The target was an oxidoreductase-like domain-containing protein from Betaproteobacteria.

Target sequence: MDGATAQAMFAVLQQRAAALGITLRNPPPEPTTCCGRGCNGCVWEGFLSAAEYWRQEALLQLQD

Starting antibody Fv, numbered sequentially along each chain: VH: QVQLVQSGAEVKKPGSSVKVSCKASGYNFVYSLIHWVRQAPGQGLEWMGVIEPIFGEPDYNQRFKGRVTITADESTSTAYMELSSLRSEDTAVYYCARANLKHLSLDYWGQGTLVTVSS VL: DIVMTQTPLSLSVTPGQPASISCRSSRSYLDLFGNIPLHWYLQKPGQSPQLLIYKISNRDIGVPDRFSGSGSGTDFTLKISRVEAEDVGVYYCSQGAWRSDTFGQGTKLEIK

Modelled complex:
Amino acid sequence: MDGATAQAMFAVLQQRAAALGITLRNPPPEPTTCCGRGCNGCVWEGFLSAAEYWRQEALLQLQD
Amino acid sequence: QVQLVQSGAEVKKPGSSVKVSCKASGYNFVYSLIHWVRQAPGQGLEWMGVIEPIFGEPDYNQRFKGRVTITADESTSTAYMELSSLRSEDTAVYYCARANLKHLSLDYWGQGTLVTVSS
Amino acid sequence: DIVMTQTPLSLSVTPGQPASISCRSSRSYLDLFGNIPLHWYLQKPGQSPQLLIYKISNRDIGVPDRFSGSGSGTDFTLKISRVEAEDVGVYYCSQGAWRSDTFGQGTKLEIK
């Protein structure tokens, strides 16, 4: 999953939840810059992991 | 009540393809995952892959080397599994099963589809 | 990556006697709630698999209380306190994950 795919996923699940009257927590914010320790690592890896966790929570709420 | 109804048995020749359908009812199809599991005669269960219907995104057991394609159609609440380049070793009963996301268990199973590959 | 190993692979049991099936995982996986999603399925002759026990020890609806599950870490056990004729079939343990599932080899239970 990349950043563009994560944003699309957030939007779809938010739209589906709104149609059902279900409130989801806010998705994690996308990083705007690389950290000084490596652009490919710490900041983006953390964001994509948080996005996957958010996805799973959202589906649990929407399933039932 | 949750129900998964699969397409009927098929007899295929080596080298051809088969597409098995799995129609879901009794729950909100789009918000759960459908797994595919097969069972060769006298053998155990072998996980093949999964689809997330809301996004149409599958994941596959790499043992099938890209021969499996799993799709879902939200409008008909139906999942599909297509296996290509069939071999005699692909003779099996193919099951679809619904994931319970709270437990990560397969709580409802289809009736199974026998696919026989013979020349 | 997870390998599930069942022992024994076959059991022959006199009706009314207990049965025990062991399942070992090569490593554990934790779900969103910190639980190990370890499950047991029964496939009766000529039928689809059916869920018996979910999350180690929870009986699925309609499962008799003579079935019990236990274990922790990587070692798990299914017990049947008194085997009945309807219990014949193949028992599978599995460890679930969000986008995959892994099954043990199965344990065939027969009546003597």

All complexes were modeled, and every binding outcome is a prediction drawn from those models rather than a measurement.

## Variant 1

VH I54V with VL L32D left predicted binding essentially unchanged, so the starting design remained the running best. In CDR-H2, the shorter valine touched target Leu13 instead of Val12 and Arg16. In CDR-L1, the aspartate still packed against target Tyr53 and now hydrogen-bonded to Gln56, while VH Leu101 lost its backbone hydrogen bond to target Gln63. Gains and losses may have canceled.

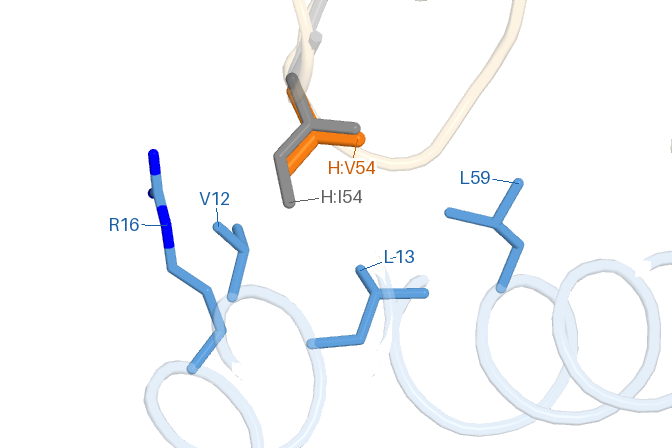
VH I54V near target Val12, Leu13, Arg16 and Leu59, with the old side chain gray, the new one orange and target residues blue. Here and below, any dashes link polar atoms that lie close in one sampled model; the discussion ignores those that don't recur across predictions.

## Variant 2

VH Y31S, S32Q, E57D and L101N were together predicted to impair binding and were discarded. No reliable pose emerged. Tyr31 had covered target Arg16, Leu20 and Leu62, and Leu101 had rested on target Leu59 and Gln63, so small polar replacements plausibly left hydrophobic surface uncovered. The other edits altered partners of target Gln63 and Arg55 and may also have contributed.

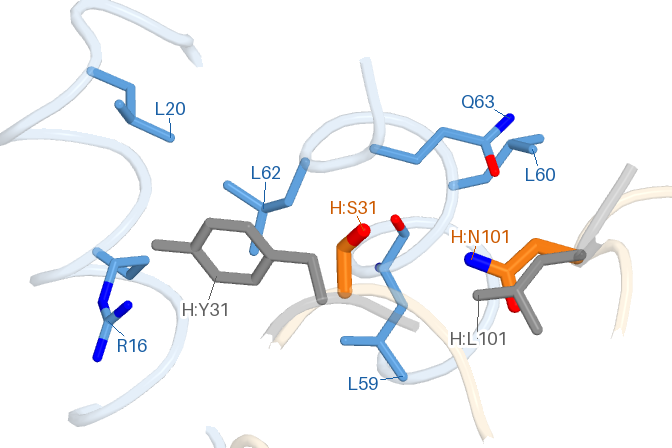
VH Y31S and L101N with target Arg16, Leu20, Leu59, Leu60, Leu62 and Gln63.

## Variant 3

With VH Y31F, the design was predicted to bind more tightly and became the running best. This CDR-H1 ring still packed against target Arg16, Leu20 and Leu62, although VH Ile54 lost touch with Arg16. Removing the hydroxyl probably suited a patch made of leucines and the aliphatic stem of an arginine.

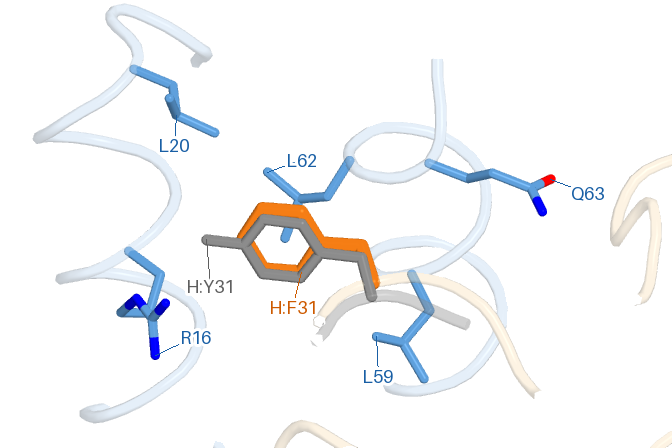
VH Y31F beside target Arg16, Leu20, Leu59, Leu62 and Gln63.

## Variant 4

The combination of VH L101M and K102R with VL L32Y and W98F outperformed the running best in silico and replaced it. In CDR-H3, Met101 kept leucine's contacts with target Leu59, Leu60 and Gln63 and added a backbone hydrogen bond to Gln56. Arg102, like the lysine, lay against target Leu60.

VL Tyr32 touched target Glu52 instead of Tyr53 and Gln56, and VL Phe98 added target Arg55 to its contacts with Gln56 and Leu59. VH Asn28 also gained hydrogen bonds to the backbone of target Leu62 and Gln63. This variant alone could not apportion the benefit.

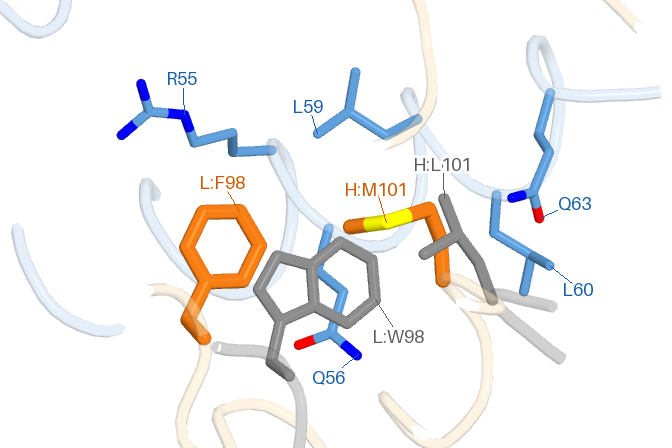
VH L101M and VL W98F with target Arg55, Gln56, Leu59, Leu60 and Gln63.

## Variant 5

VH R98I was predicted to destabilize the complex severely and was rejected. This CDR-H3 arginine had packed against target Gln63 and formed a salt bridge with the terminal Asp64; isoleucine made no lasting contact. VH Asn28 also lost its original hydrogen bonds, despite forming another. A long cationic side chain appeared to secure the target's acidic end.

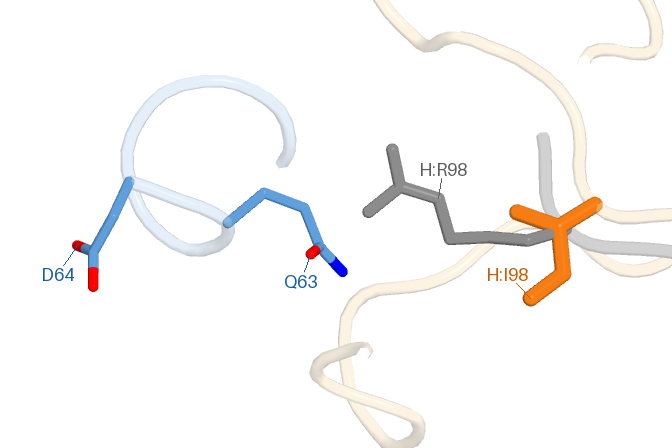
VH R98I near target Gln63 and Asp64.

## Variant 6

The reversion VH M101L was inferior by the score, and methionine was kept. Leucine packed against the same target residues but lacked the backbone hydrogen bond to Gln56, and VH Asn28 and Phe31 lost contacts. A new salt bridge from VH Arg102 to target Asp64 did not compensate. Flexible, unbranched methionine probably let the loop sit better against the helix.

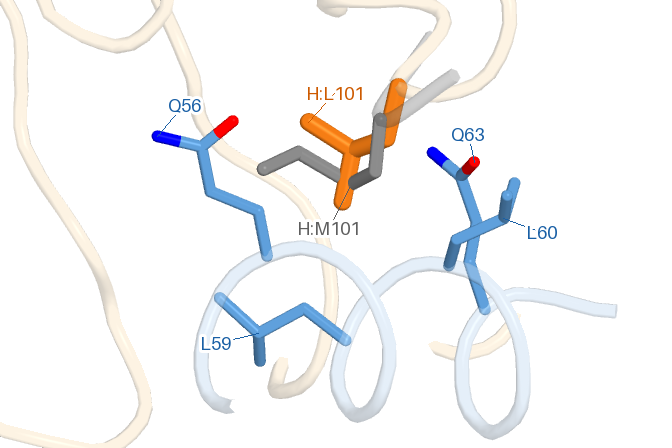
VH M101L with target Gln56, Leu59, Leu60 and Gln63.

## Variant 7

VL F33V was predicted to bind more weakly and was dropped. The CDR-L1 phenylalanine had spanned target Tyr53, Gln56, Glu57 and Leu60, whereas valine reached only Tyr53. The hydrogen bond from VH Met101 to target Gln56 also disappeared. Valine was apparently too small to cover successive helical turns.

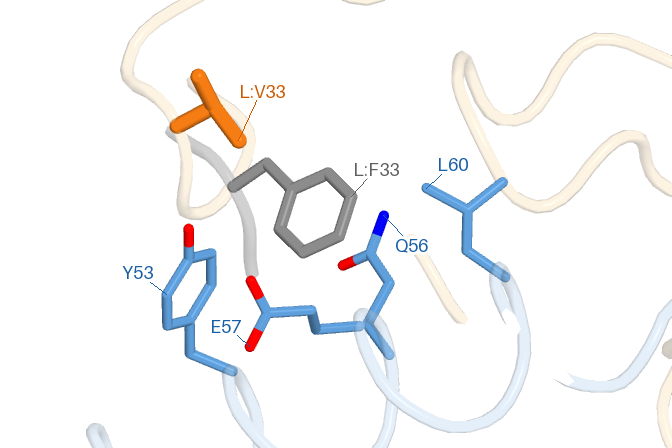
VL F33V beside target Tyr53, Gln56, Glu57 and Leu60.

## Variant 8

VH I34L was predicted to improve binding and entered the running best. Neither residue at this CDR-H1 position made steady contact with the target, so contacts did not explain the gain. Altered packing beneath the loop was one possibility.

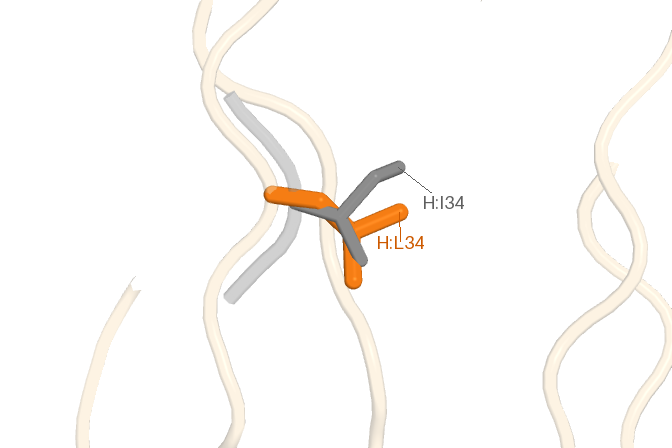
VH I34L, with no target residue close enough to draw.

## Variant 9

Combining VH N100S, M101V and R102H with VL F33P underperformed badly in silico, and the edits were abandoned. The complex could not be modeled with confidence. VH Asn100 had only grazed target Gln63, but the other replaced residues had all packed against target Leu60. Shortening them together may have stripped that part of the helix of its cover.

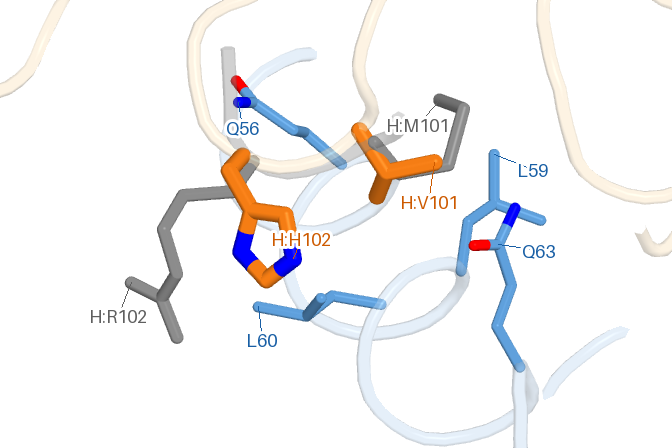
VH M101V and R102H with target Gln56, Leu59, Leu60 and Gln63.

## Variant 10

VL N35D with P37S scored about level with the running best and was not adopted. Neither CDR-L1 position engaged the target steadily before or after. Nearby VL Tyr32 gained packing and a backbone hydrogen bond with target Gln56, without evident benefit.

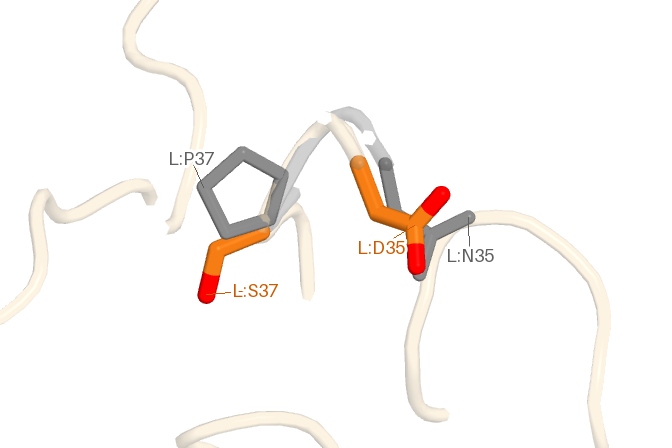
VL N35D and P37S, with no target residue within drawing range.

## Variant 11

For VH S32W, predicted binding was far weaker, and serine stayed. The CDR-H1 serine had both packed against and hydrogen-bonded to target Gln63; tryptophan kept only the packing. VH Asn28 also lost its hold on target Leu62 and Gln63. Despite new contacts elsewhere, the bulky ring probably disturbed a snug polar site.

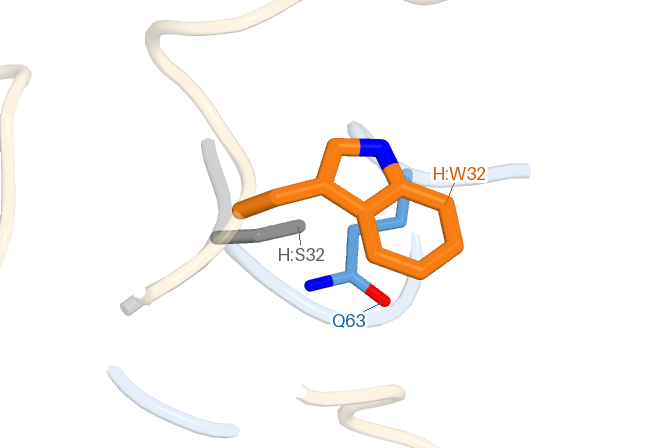
VH S32W next to target Gln63.

## Variant 12

VH R98G, A99G, N100D and R102Y were far inferior by the score and were set aside. No dependable pose was found. The edits removed the arginine paired with target Asp64 and introduced a negative charge nearby. Adjacent glycines may also have loosened CDR-H3, where the Ala99 backbone had bonded to target Gln63.

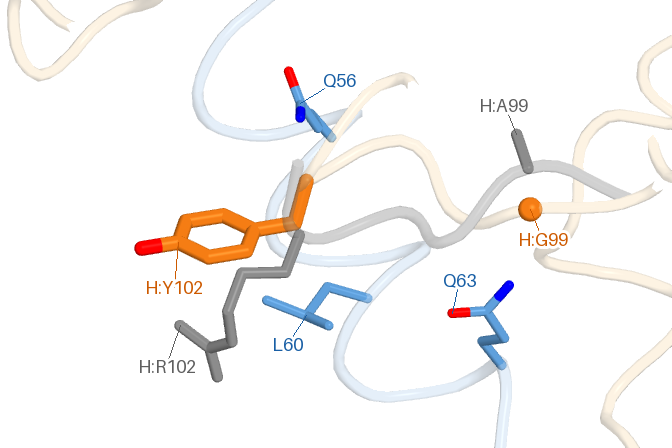
VH R102Y and A99G, laid onto the earlier design's pose, with target Gln56, Leu60 and Gln63.

## Variant 13

VH F55I with VL Y32E was predicted to impair binding greatly and was not kept. The binding pose became uncertain. VH Phe55 had packed against target Met9 and Val12, and VL Tyr32 against target Glu52. Lost aromatic coverage, repulsion between glutamates, or both could have been responsible.

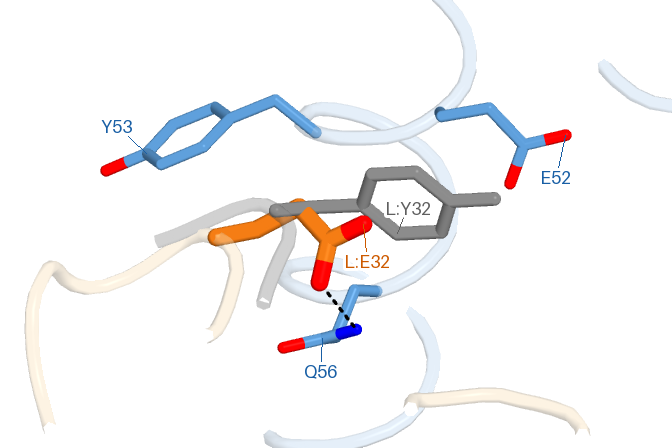
VL Y32E near target Glu52, Tyr53 and Gln56.

## Variant 14

VL D60S made no clear difference to predicted binding, and the running best stood. This CDR-L2 position had no persistent target contact with either side chain. New packing between VH Leu104 and target Gln56 brought no apparent advantage.

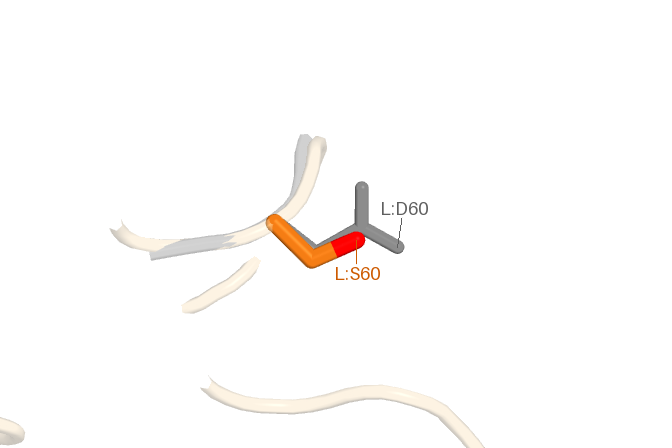
VL D60S, with no target residue near enough to show.

## Variant 15

Together, VH E52V and VL F98S were predicted to destabilize the complex markedly and were rejected. Modeling gave no trustworthy pose. VH Glu52 had formed a salt bridge with target Arg55, while VL Phe98 in CDR-L3 had packed against target Arg55, Gln56 and Leu59. Losing both charge pairing and ring packing around that arginine was a plausible cause.

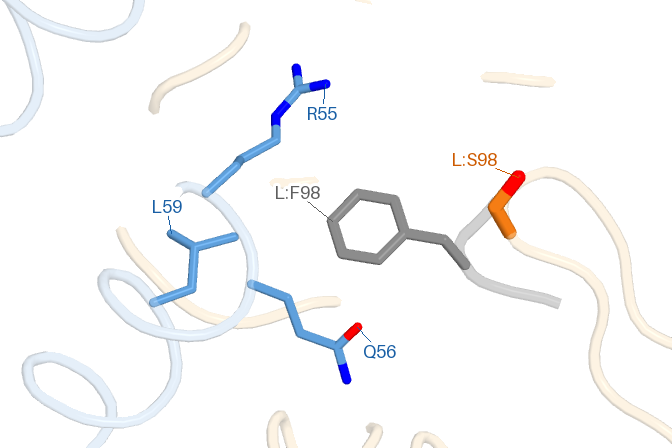
VL F98S, laid onto the earlier design's pose, with target Arg55, Gln56 and Leu59.

## Variant 16

VL F33R underperformed the running best in silico and was discarded. Arginine formed a salt bridge with target Glu57 but gave up the ring's broad packing, and VH Met101 again lost its bond to target Gln56. As with valine, the result suggested that this site favored a wide hydrophobic face, for which an ion pair was no substitute.

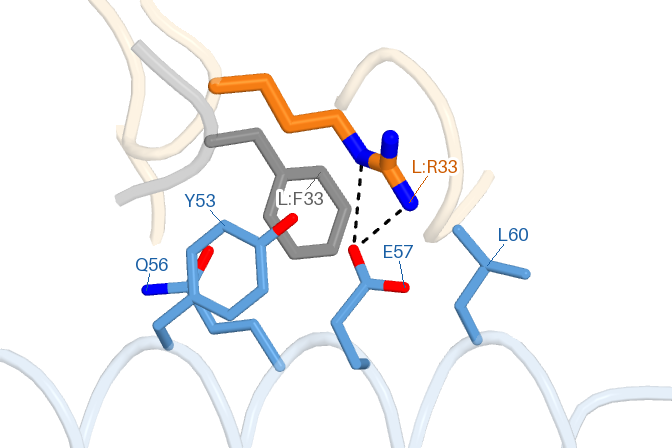
VL F33R beside target Tyr53, Gln56, Glu57 and Leu60.

## Variant 17

VH P58A with VL P37S was predicted to stabilize the complex, and both edits were carried forward. Neither position contacted the target steadily. However, target Arg55 gained packing from VH Phe55 and a salt bridge from VH Glu57 while losing VL Phe98, and VL Asp31 hydrogen-bonded to target Gln56. Removing the prolines may have let the loops resettle, although neither edit was tested alone.

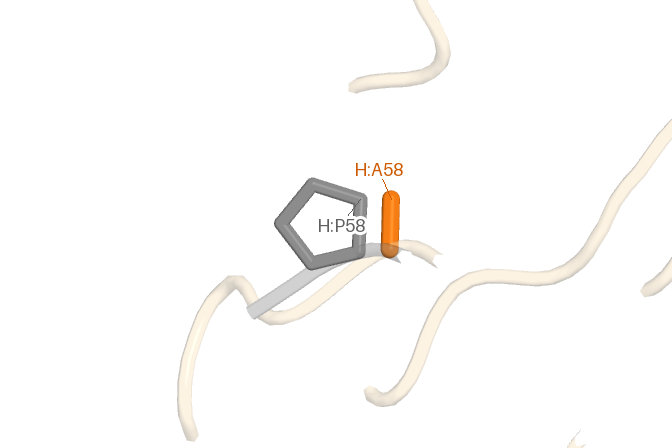
VH P58A, with no target residue close enough to draw.

## Variant 18

The set VH F31L, E57D and A99P with VL Y32H was predicted to bind much more weakly and was dropped. Its pose could not be established. VH Phe31 had bridged target Leu13, Arg16, Leu20, Leu59 and Leu62, which leucine might cover less fully. Proline lacks a backbone NH and could have disrupted bonding to target Gln63. The other edits shortened partners of target Arg55, Glu52 and Gln56, so no single cause could be assigned.

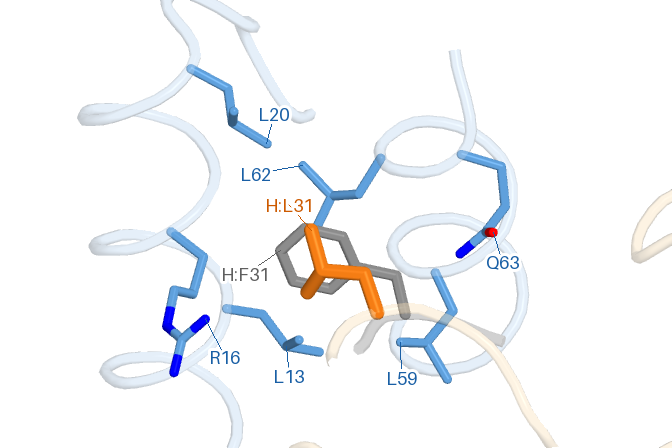
VH F31L with target Leu13, Arg16, Leu20, Leu59, Leu62 and Gln63.

## Final design and target preferences

Variant 17 was the overall best and was predicted to bind far more tightly than the starting design. It carried VH Y31F, I34L, P58A, L101M and K102R, and VL L32Y, P37S and W98F.

Final sequence: VH: QVQLVQSGAEVKKPGSSVKVSCKASGYNFVFSLLHWVRQAPGQGLEWMGVIEPIFGEADYNQRFKGRVTITADESTSTAYMELSSLRSEDTAVYYCARANMRHLSLDYWGQGTLVTVSS VL: DIVMTQTPLSLSVTPGQPASISCRSSRSYLDYFGNISLHWYLQKPGQSPQLLIYKISNRDIGVPDRFSGSGSGTDFTLKISRVEAEDVGVYYCSQGAFRSDTFGQGTKLEIK

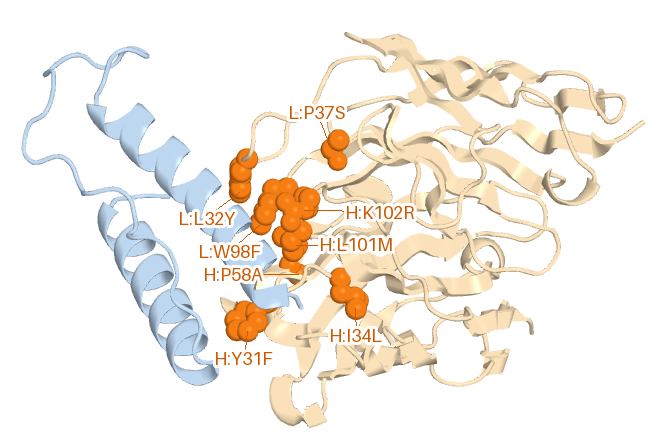
The final complex, with the target pale blue, the binder pale orange and side chains differing from the start as orange spheres.

The predictions favored broad hydrophobic coverage of the target's helices, best supplied by phenylalanine at VH 31 against target Arg16, Leu20 and Leu62, phenylalanine at VL 33 along target Tyr53 to Leu60, and methionine at VH 101 over target Leu59 and Leu60. At the target's C-terminus, they favored a small hydrogen-bonding serine at VH 32 for Gln63 and arginine at VH 98 for Asp64.

Less certain support, from combined edits only, went to VH Glu52 and Glu57 opposite target Arg55 and to aromatics at VH 55, VL 32 and VL 98. Changes outside the contact surface sometimes helped. The predictions argued against shrinking the contacting rings, trading their packing for a salt bridge, crowding target Gln63, or removing the positive charge beside target Asp64.